Nanobody mutations at the surface of a FAS1 domain

The surface covered by the starting nanobody was a largely hydrophobic patch of beta strands and neighbouring residues on a FAS1 domain-containing protein from Brassicaceae. Every structure and effect reported here came from computational prediction, and none was measured.

Target sequence: MISGDSFEDWSEAFLTTNDEVNGLSLTSTLFLPKTSVAGINATSRLVASYHIVPQCLNFSDISLMQPLSRLPTLLNGNSIVITNNSASDFTLDGVLISEPDLFVSPSIVIHRIASPFNFSHYGGDCRKCP

Starting nanobody: QVQLVESGGGLVQAGGSLRLSCAASGNTGFIRITGWYRQTPGSQRELVATIVLVKGEEAGNTNYVDSVKGRFTISGDNAKNTVYLQMSSLKPEDTAVYYCNLDALELFNLREYDYWGQGTQVTVSS

The two are predicted to dock like this:
Amino acid sequence: MISGDSFEDWSEAFLTTNDEVNGLSLTSTLFLPKTSVAGINATSRLVASYHIVPQCLNFSDISLMQPLSRLPTLLNGNSIVITNNSASDFTLDGVLISEPDLFVSPSIVIHRIASPFNFSHYGGDCRKCP
Amino acid sequence: QVQLVESGGGLVQAGGSLRLSCAASGNTGFIRITGWYRQTPGSQRELVATIVLVKGEEAGNTNYVDSVKGRFTISGDNAKNTVYLQMSSLKPEDTAVYYCNLDALELFNLREYDYWGQGTQVTVSS
Repeated sequence: MISGDSFEDWSEAFLTTNDEVNGLSLTSTLFLPKTSVAGINATSRLVASYHIVPQCLNFSDISLMQPLSRLPTLLNGNSIVITNNSASDFTLDGVLISEPDLFVSPSIVIHRIASPFNFSHYGGDCRKCP
Repeated sequence: QVQLVESGGGLVQAGGSLRLSCAASGNTGFIRITGWYRQTPGSQRELVATIVLVKGEEAGNTNYVDSVKGRFTISGDNAKNTVYLQMSSLKPEDTAVYYCNLDALELFNLREYDYWGQGTQVTVSS
């Protein structure tokens, strides 16, 4: 068994069987970018954590939020910001939700986004920076 | 690596039914977008139906092109890594080579894999 690429194992434990990381009973929203952008691998866990909100939010839930509202992520101290809430051009951190509601279930909601979020540029709601 | 094997094609009279299968071997990733496409000679492949499956979830989200809505049903069996296309009320216009495509996404490395089957012929006689 190859153990060096266990990011898939971590995500499976998080999403399917073990809620220790979530703390909120395995419900989450995943924002998955198109993979046309290579090179996200070096800090994949931090990047992935910023793409997960520990609450199920389908598009109709998100579409009711006002601009500048924030969605807390699994990357502690960092949240995604609603930057445009128009029905045809809904953006988070300046990134378009390209395929809303790609997958919807009671335990997980998945939206496709046009490009990866960059928490270095947008994750500026740190209430207490280290 | 993933290999996709289509089966279930053949010759059928108009109004008949066929069930296509797309079996995947190997590790198919955490999020799997499986599509059926079809192609006639001289044309580009066109999408017919898609299903999005997530490991650990029973149900998938499905979408269809208008020309097959109500006649075709796509479904998945996560335990067998197999996706089906049930085709009913078949018309001569449905004659084509049907291909399955798997677009598999690994969650935390954001790596996407794009696999195609070899195709299976469906011929609907009038």

Residues were numbered sequentially along each chain, without an antibody numbering scheme. Each trial was compared with the reference, meaning the best design up to that point, and all mutations were in the binder.

Trial 1. Asn109Ser, in CDR3, left predicted binding essentially unchanged. The asparagine had only grazed target Ser44, and the serine made similarly faint contacts with Phe7, Val37, Gly39, Ile40 and Ser44. Binder Glu112 gained a backbone hydrogen bond to target Ser36. Neither small polar residue appeared to contribute much, and the mutation was set aside.

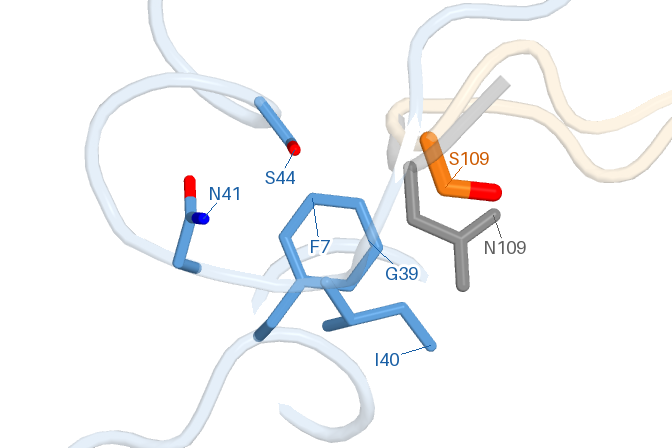
Asn109Ser with target Phe7, Gly39, Ile40 and Ser44; in the close-ups, the old side chain is gray, the new one orange and the target's residues blue. These views use one predicted model apiece and draw its polar contacts as dashes; the text counts only contacts that most of the models share.

Trial 2. Ile31Val in CDR1 and Leu53Gln in CDR2 were together predicted to improve binding. The smaller valine still rested against target Leu32 and Ile110, while neither residue at position 53 engaged the target consistently. The pose shifted, and binder framework residue Asn61 lost its hydrogen bond to the backbone of target Leu102. These contacts did not explain the gain, which could not be assigned to either mutation alone. Both entered the reference.

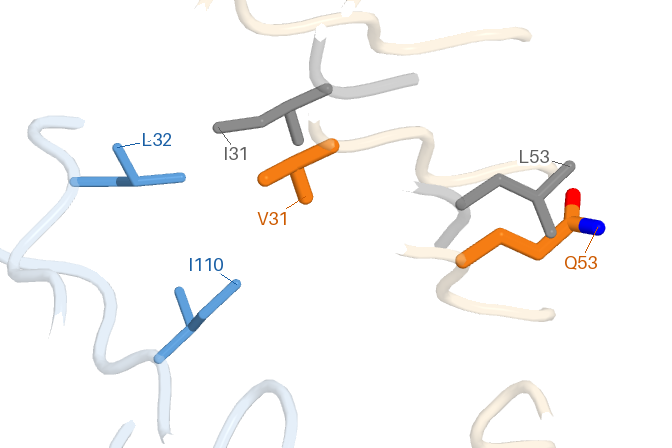
Ile31Val and Leu53Gln, with target Leu32 and Ile110.

Trial 3. Leu110Ile, in CDR3, gave a predicted binder on a par with the reference. Leucine had lain against target Pro33, Ala48 and His51, whereas isoleucine only brushed Pro33, Ser36, Val37 and Ala38. As the pose moved, binder Asp103 lost its salt bridge to target Arg112, and binder Leu105 left target Leu32. Why these losses were tolerated was unclear, although the side chain remained hydrophobic. Leucine was retained.

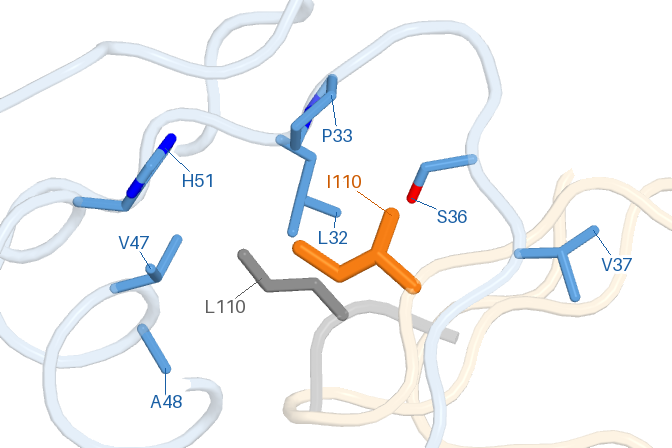
Leu110Ile with target Pro33, Ser36, Val37, Ala48 and His51.

Trial 4. Ile33Thr, in CDR1, was predicted to impair binding. Isoleucine had leaned on Leu102 in a target strand, and threonine found no lasting partner. The smaller, more polar side chain probably could not maintain this hydrophobic contact, so Ile33 stayed.

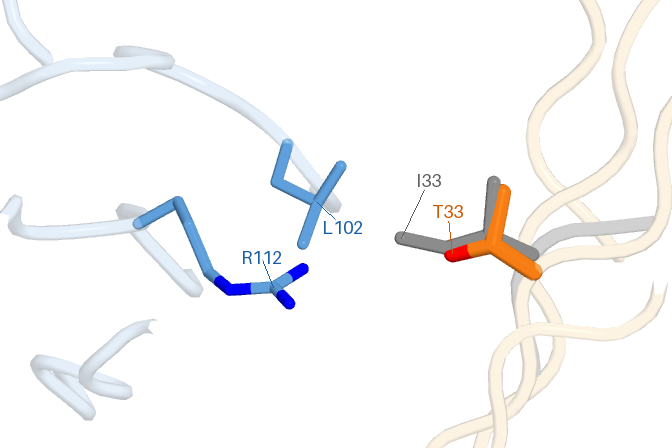
Ile33Thr with target Leu102 and Arg112.

Trial 5. Ala59Tyr, in CDR2, made little difference to predicted binding. Both residues were only marginally in contact with target Phe103, suggesting that the added ring found little surface to cover. Elsewhere, binder Leu107 reached target Leu15. The reference was unchanged.

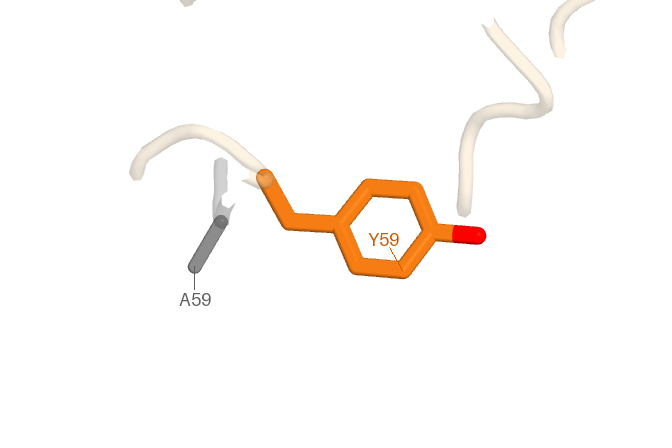
Ala59Tyr, with no target residue near enough to be drawn.

Trial 6. Val54Thr, in CDR2, produced a far poorer predicted binder. Valine had sat against the ring of target Phe103, but the mutant could not be placed reliably, so its contacts were unknown. Threonine has nearly the shape of valine, with a hydroxyl replacing one methyl group, which pointed to polarity as the likely problem at this nonpolar site. The mutation was rejected.

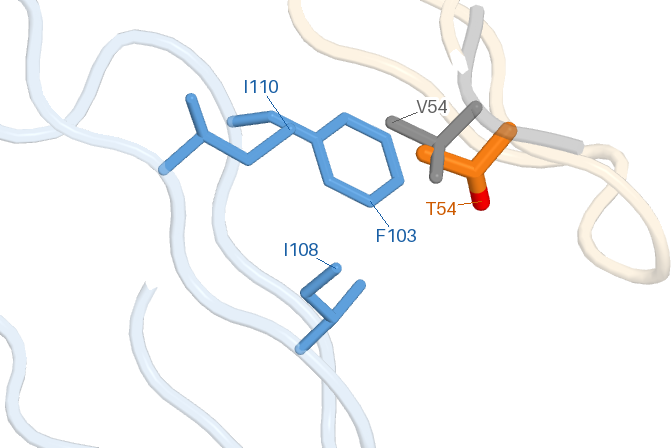
Val54Thr with target Phe103, Ile108 and Ile110.

Trial 7. Glu57Asn, in CDR2, was predicted to impair binding. Glutamate had played a double role, lying along target Phe103 and Ile108 while hydrogen bonding to Ser105 and Ser107. The mutant's pose was too uncertain to interpret. Asparagine is shorter and uncharged, and may have been unable to span the hydrophobic residues and reach the serines. Glu57 was kept.

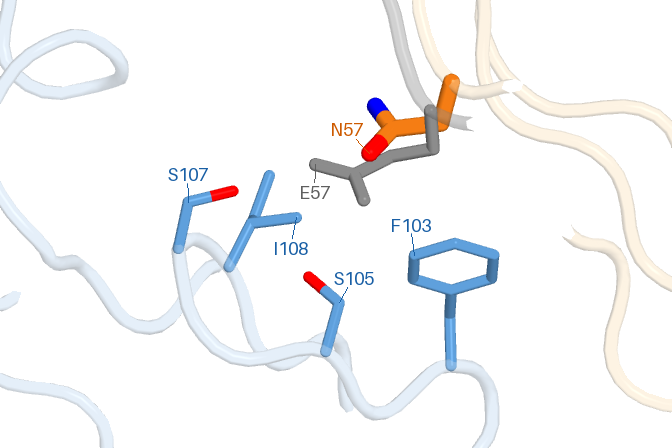
Glu57Asn with target Phe103, Ser105, Ser107 and Ile108.

Trial 8. Glu112Arg, in CDR3, yielded a better predicted binder. The glutamate had formed a salt bridge with the target's own Arg112, and the mutation replaced this with a close approach of like charges. However, the new arginine hydrogen bonded to the backbone of target Pro33 and Lys34, lay against Lys34, and bonded to Ser36 through its own backbone. Binder Asn61 regained its bond to target Leu102 and binder Arg111 met target Ile40, while binder Val31 lost target Leu32. Backbone carbonyls are good partners for arginine, and the new contacts plausibly outweighed the repulsion. This design became the reference.

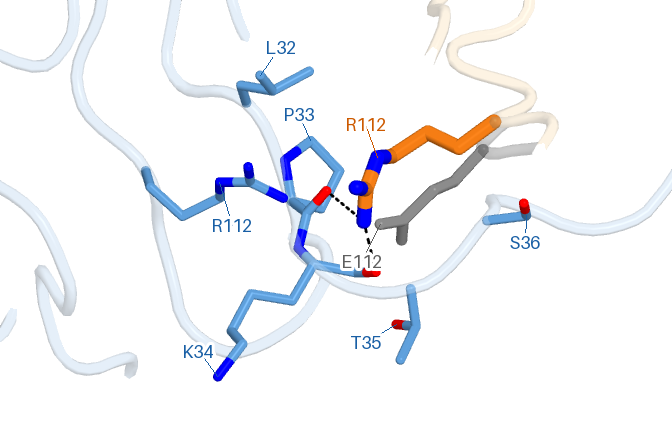
Glu112Arg with target Pro33, Lys34, Thr35, Ser36 and Arg112.

Trial 9. Phe108Tyr, in CDR3, was predicted to improve binding. Phenylalanine had contacted target Leu15 and Arg45, with a main-chain hydrogen bond to the latter. Tyrosine settled among helix residues Phe14 and Arg45 and loop residues Thr17 and Asp19, and hydrogen bonded to the backbone of Gly23. Binder Leu107 also gained target Phe14. The ring's new seat may have accounted for the gain, though the share due to the hydrogen bond could not be separated. Tyr108 was carried forward.

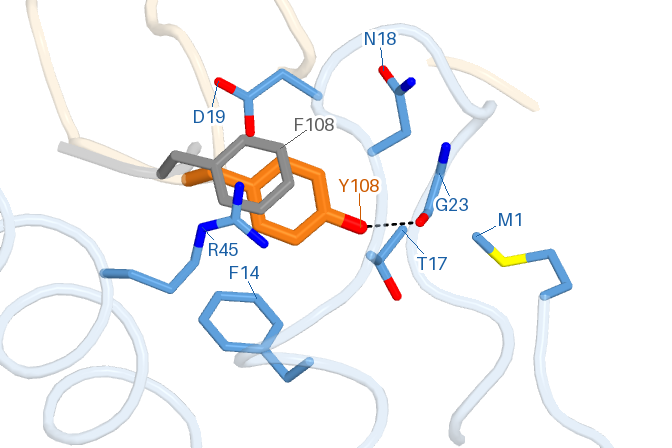
Phe108Tyr with target Phe14, Thr17, Asp19, Gly23 and Arg45.

Trial 10. Tyr108Leu, at the same CDR3 position, gave a poorer predicted binder. Leucine touched target Phe7 in place of Phe14, Thr17, Asp19 and Arg45, and the bond to Gly23 disappeared. A broad, flat ring seemed to suit this partly polar site better than a shorter, branched side chain. Tyrosine remained in the reference.

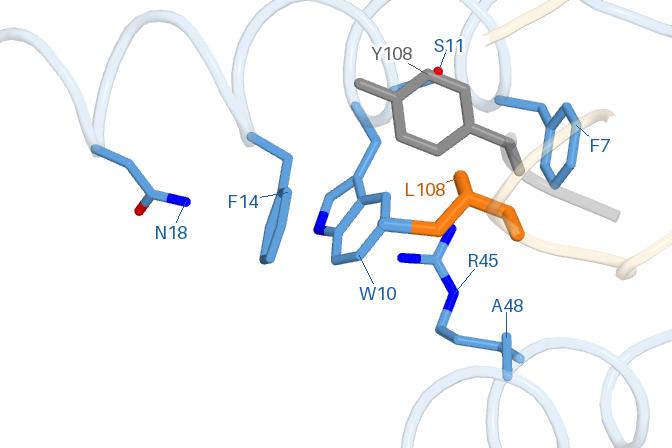
Tyr108Leu with target Phe7, Phe14, Asn18 and Arg45.

Trial 11. With Leu105Phe, in CDR3, predicted binding improved. Phenylalanine preserved the contact with target Leu32 and extended to target Arg112. Binder Val31 recovered target Leu32, and binder Arg112 came to rest on target Thr35 and Ser36. Meanwhile, binder Phe30 lost target Leu24, and binder Tyr108 lost its bond to target Gly23. The benefit may have reflected a better fit around Leu32 rather than the ring's contact with arginine specifically. The mutation was adopted.

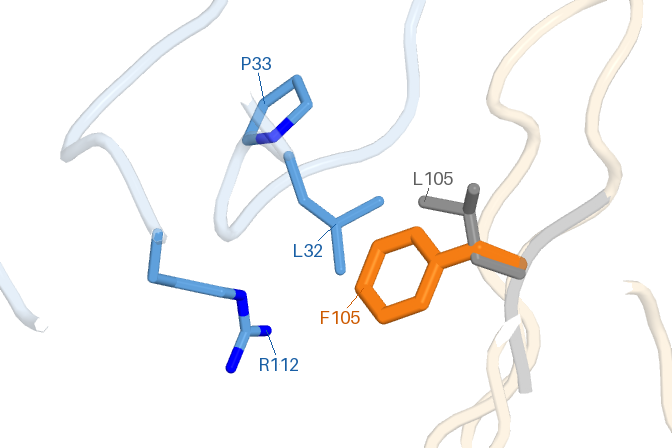
Leu105Phe with target Leu32, Pro33 and Arg112.

Trial 12. Arg111Phe, in CDR3, had no clear effect on predicted binding. Arginine had rested on target Ile40, which phenylalanine merely skimmed, and binder Leu110 lost contact with target Val37. Neither the positive charge nor a close fit to Ile40 appeared essential here. The reference kept its arginine.

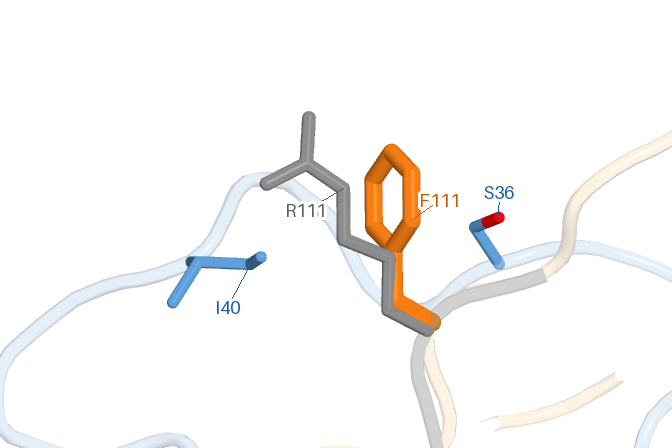
Arg111Phe with target Ser36 and Ile40.

Trial 13. Leu110Ser, in CDR3, was predicted to impair binding severely. Leucine had filled the space among target Pro33, Val37, Ala48 and His51, whereas serine offered only a hydrogen bond to the backbone of Ser44. The pose shifted, separating binder Val31, Phe105 and Leu107 from target Leu32, Arg112 and Gly23, respectively. New contacts, including a hydrogen bond from binder Tyr108 to target Arg45, did not compensate. Since isoleucine had been tolerated, the site probably required hydrophobic bulk more than one exact shape. The mutation was discarded.

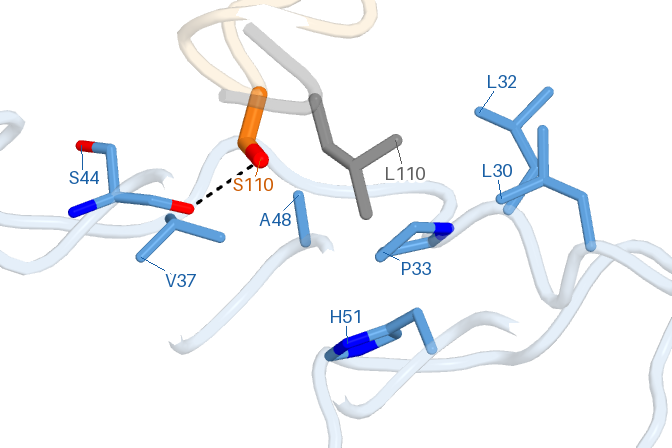
Leu110Ser with target Pro33, Val37, Ser44, Ala48 and His51.

Trial 14. Phe30Pro, in CDR1, resulted in a much poorer predicted binder. The phenyl ring had bridged target Gly23 and Ile108, and proline made no persistent contact. CDR3 also loosened, with binder Phe105 leaving target Arg112 and binder Leu107 leaving target Phe14 and Gly23. Loss of the ring, proline's constraint on the loop backbone, or both could have been responsible. Phe30 was preserved.

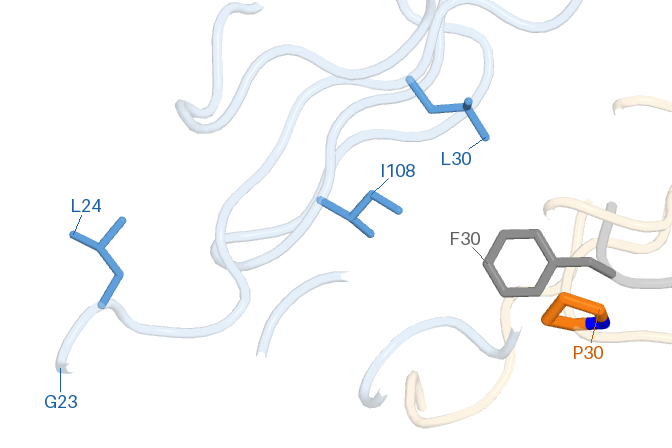
Phe30Pro with target Gly23, Leu24, Leu30 and Ile108.

Trial 15. Phe105Ile, in CDR3, left predicted binding about level. Isoleucine held target Leu32 but did not reach target Arg112, which also lost its salt bridge with binder Asp103. Binder Arg112 no longer lay against target Thr35 and Ser36, while binder Phe30 regained target Leu24 and binder Tyr108 again bonded to target Gly23. A ring therefore seemed dispensable, although the contacts did not explain why isoleucine matched phenylalanine when leucine had not. Phe105 stayed.

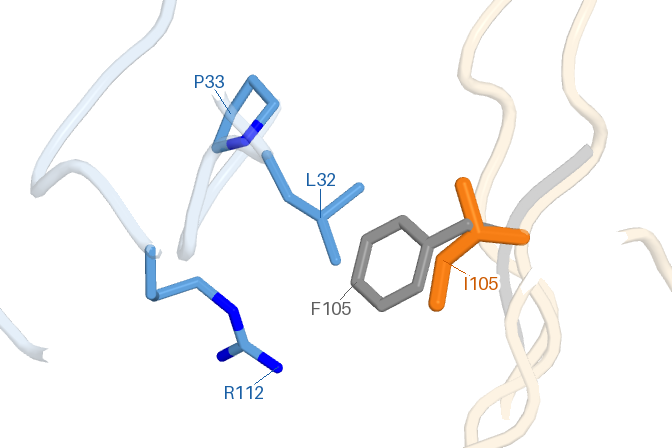
Phe105Ile with target Leu32, Pro33 and Arg112.

Trial 16. Tyr108Phe, restoring the original CDR3 residue, was neutral for predicted binding. Phenylalanine kept target Phe14, Thr17, Asp19 and Arg45, and added Asn18 and Glu20. Binder Lys55 formed a salt bridge with target Glu20, binder Phe30 gained target Glu20 and Leu24, and both Phe30 and Leu107 of the binder lost target Gly23. In this background, which now included Phe105, the ring could apparently occupy the site without a hydroxyl. Tyrosine was retained.

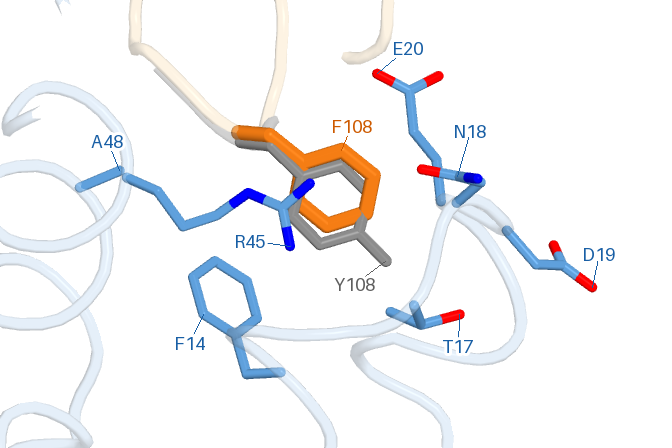
Tyr108Phe with target Phe14, Thr17, Asn18, Asp19, Glu20 and Arg45.

The best design overall was that of trial 11, carrying Ile31Val, Leu53Gln, Leu105Phe, Phe108Tyr and Glu112Arg. It was a far better predicted binder than the starting nanobody, and its interface was modelled with confidence.

Final nanobody: QVQLVESGGGLVQAGGSLRLSCAASGNTGFVRITGWYRQTPGSQRELVATIVQVKGEEAGNTNYVDSVKGRFTISGDNAKNTVYLQMSSLKPEDTAVYYCNLDAFELYNLRRYDYWGQGTQVTVSS

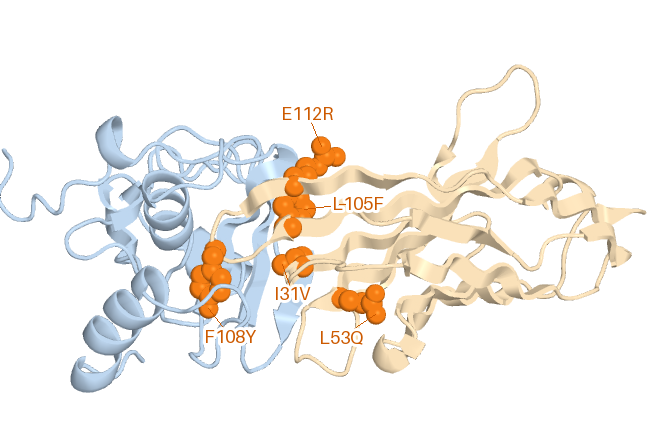
The whole final complex, with the target in pale blue, the binder in pale orange and the side chains that differ from the start as orange spheres.

On the target's strands, the predictions favored hydrophobic cover: binder Phe30 on target Ile108, Val31 on target Leu32 and Ile110, Ile33 near target Leu102, and Val54 on target Phe103. Binder Glu57 complemented these with a long, acidic side chain reaching target Ser105 and Ser107.

In CDR3, they favored phenylalanine or isoleucine at position 105 against target Leu32, an aromatic ring at 108 beside target Phe14 and Arg45, and a bulky aliphatic residue at 110 near target Pro33. At 112, arginine bonding to the target backbone around Lys34 was preferred to glutamate, despite the lost salt bridge. Binder positions 59, 109 and 111 were indifferent to the substitutions tried. The predictions argued against small polar residues at binder positions 33, 54 and 110, asparagine at 57, leucine at 108 and proline at 30.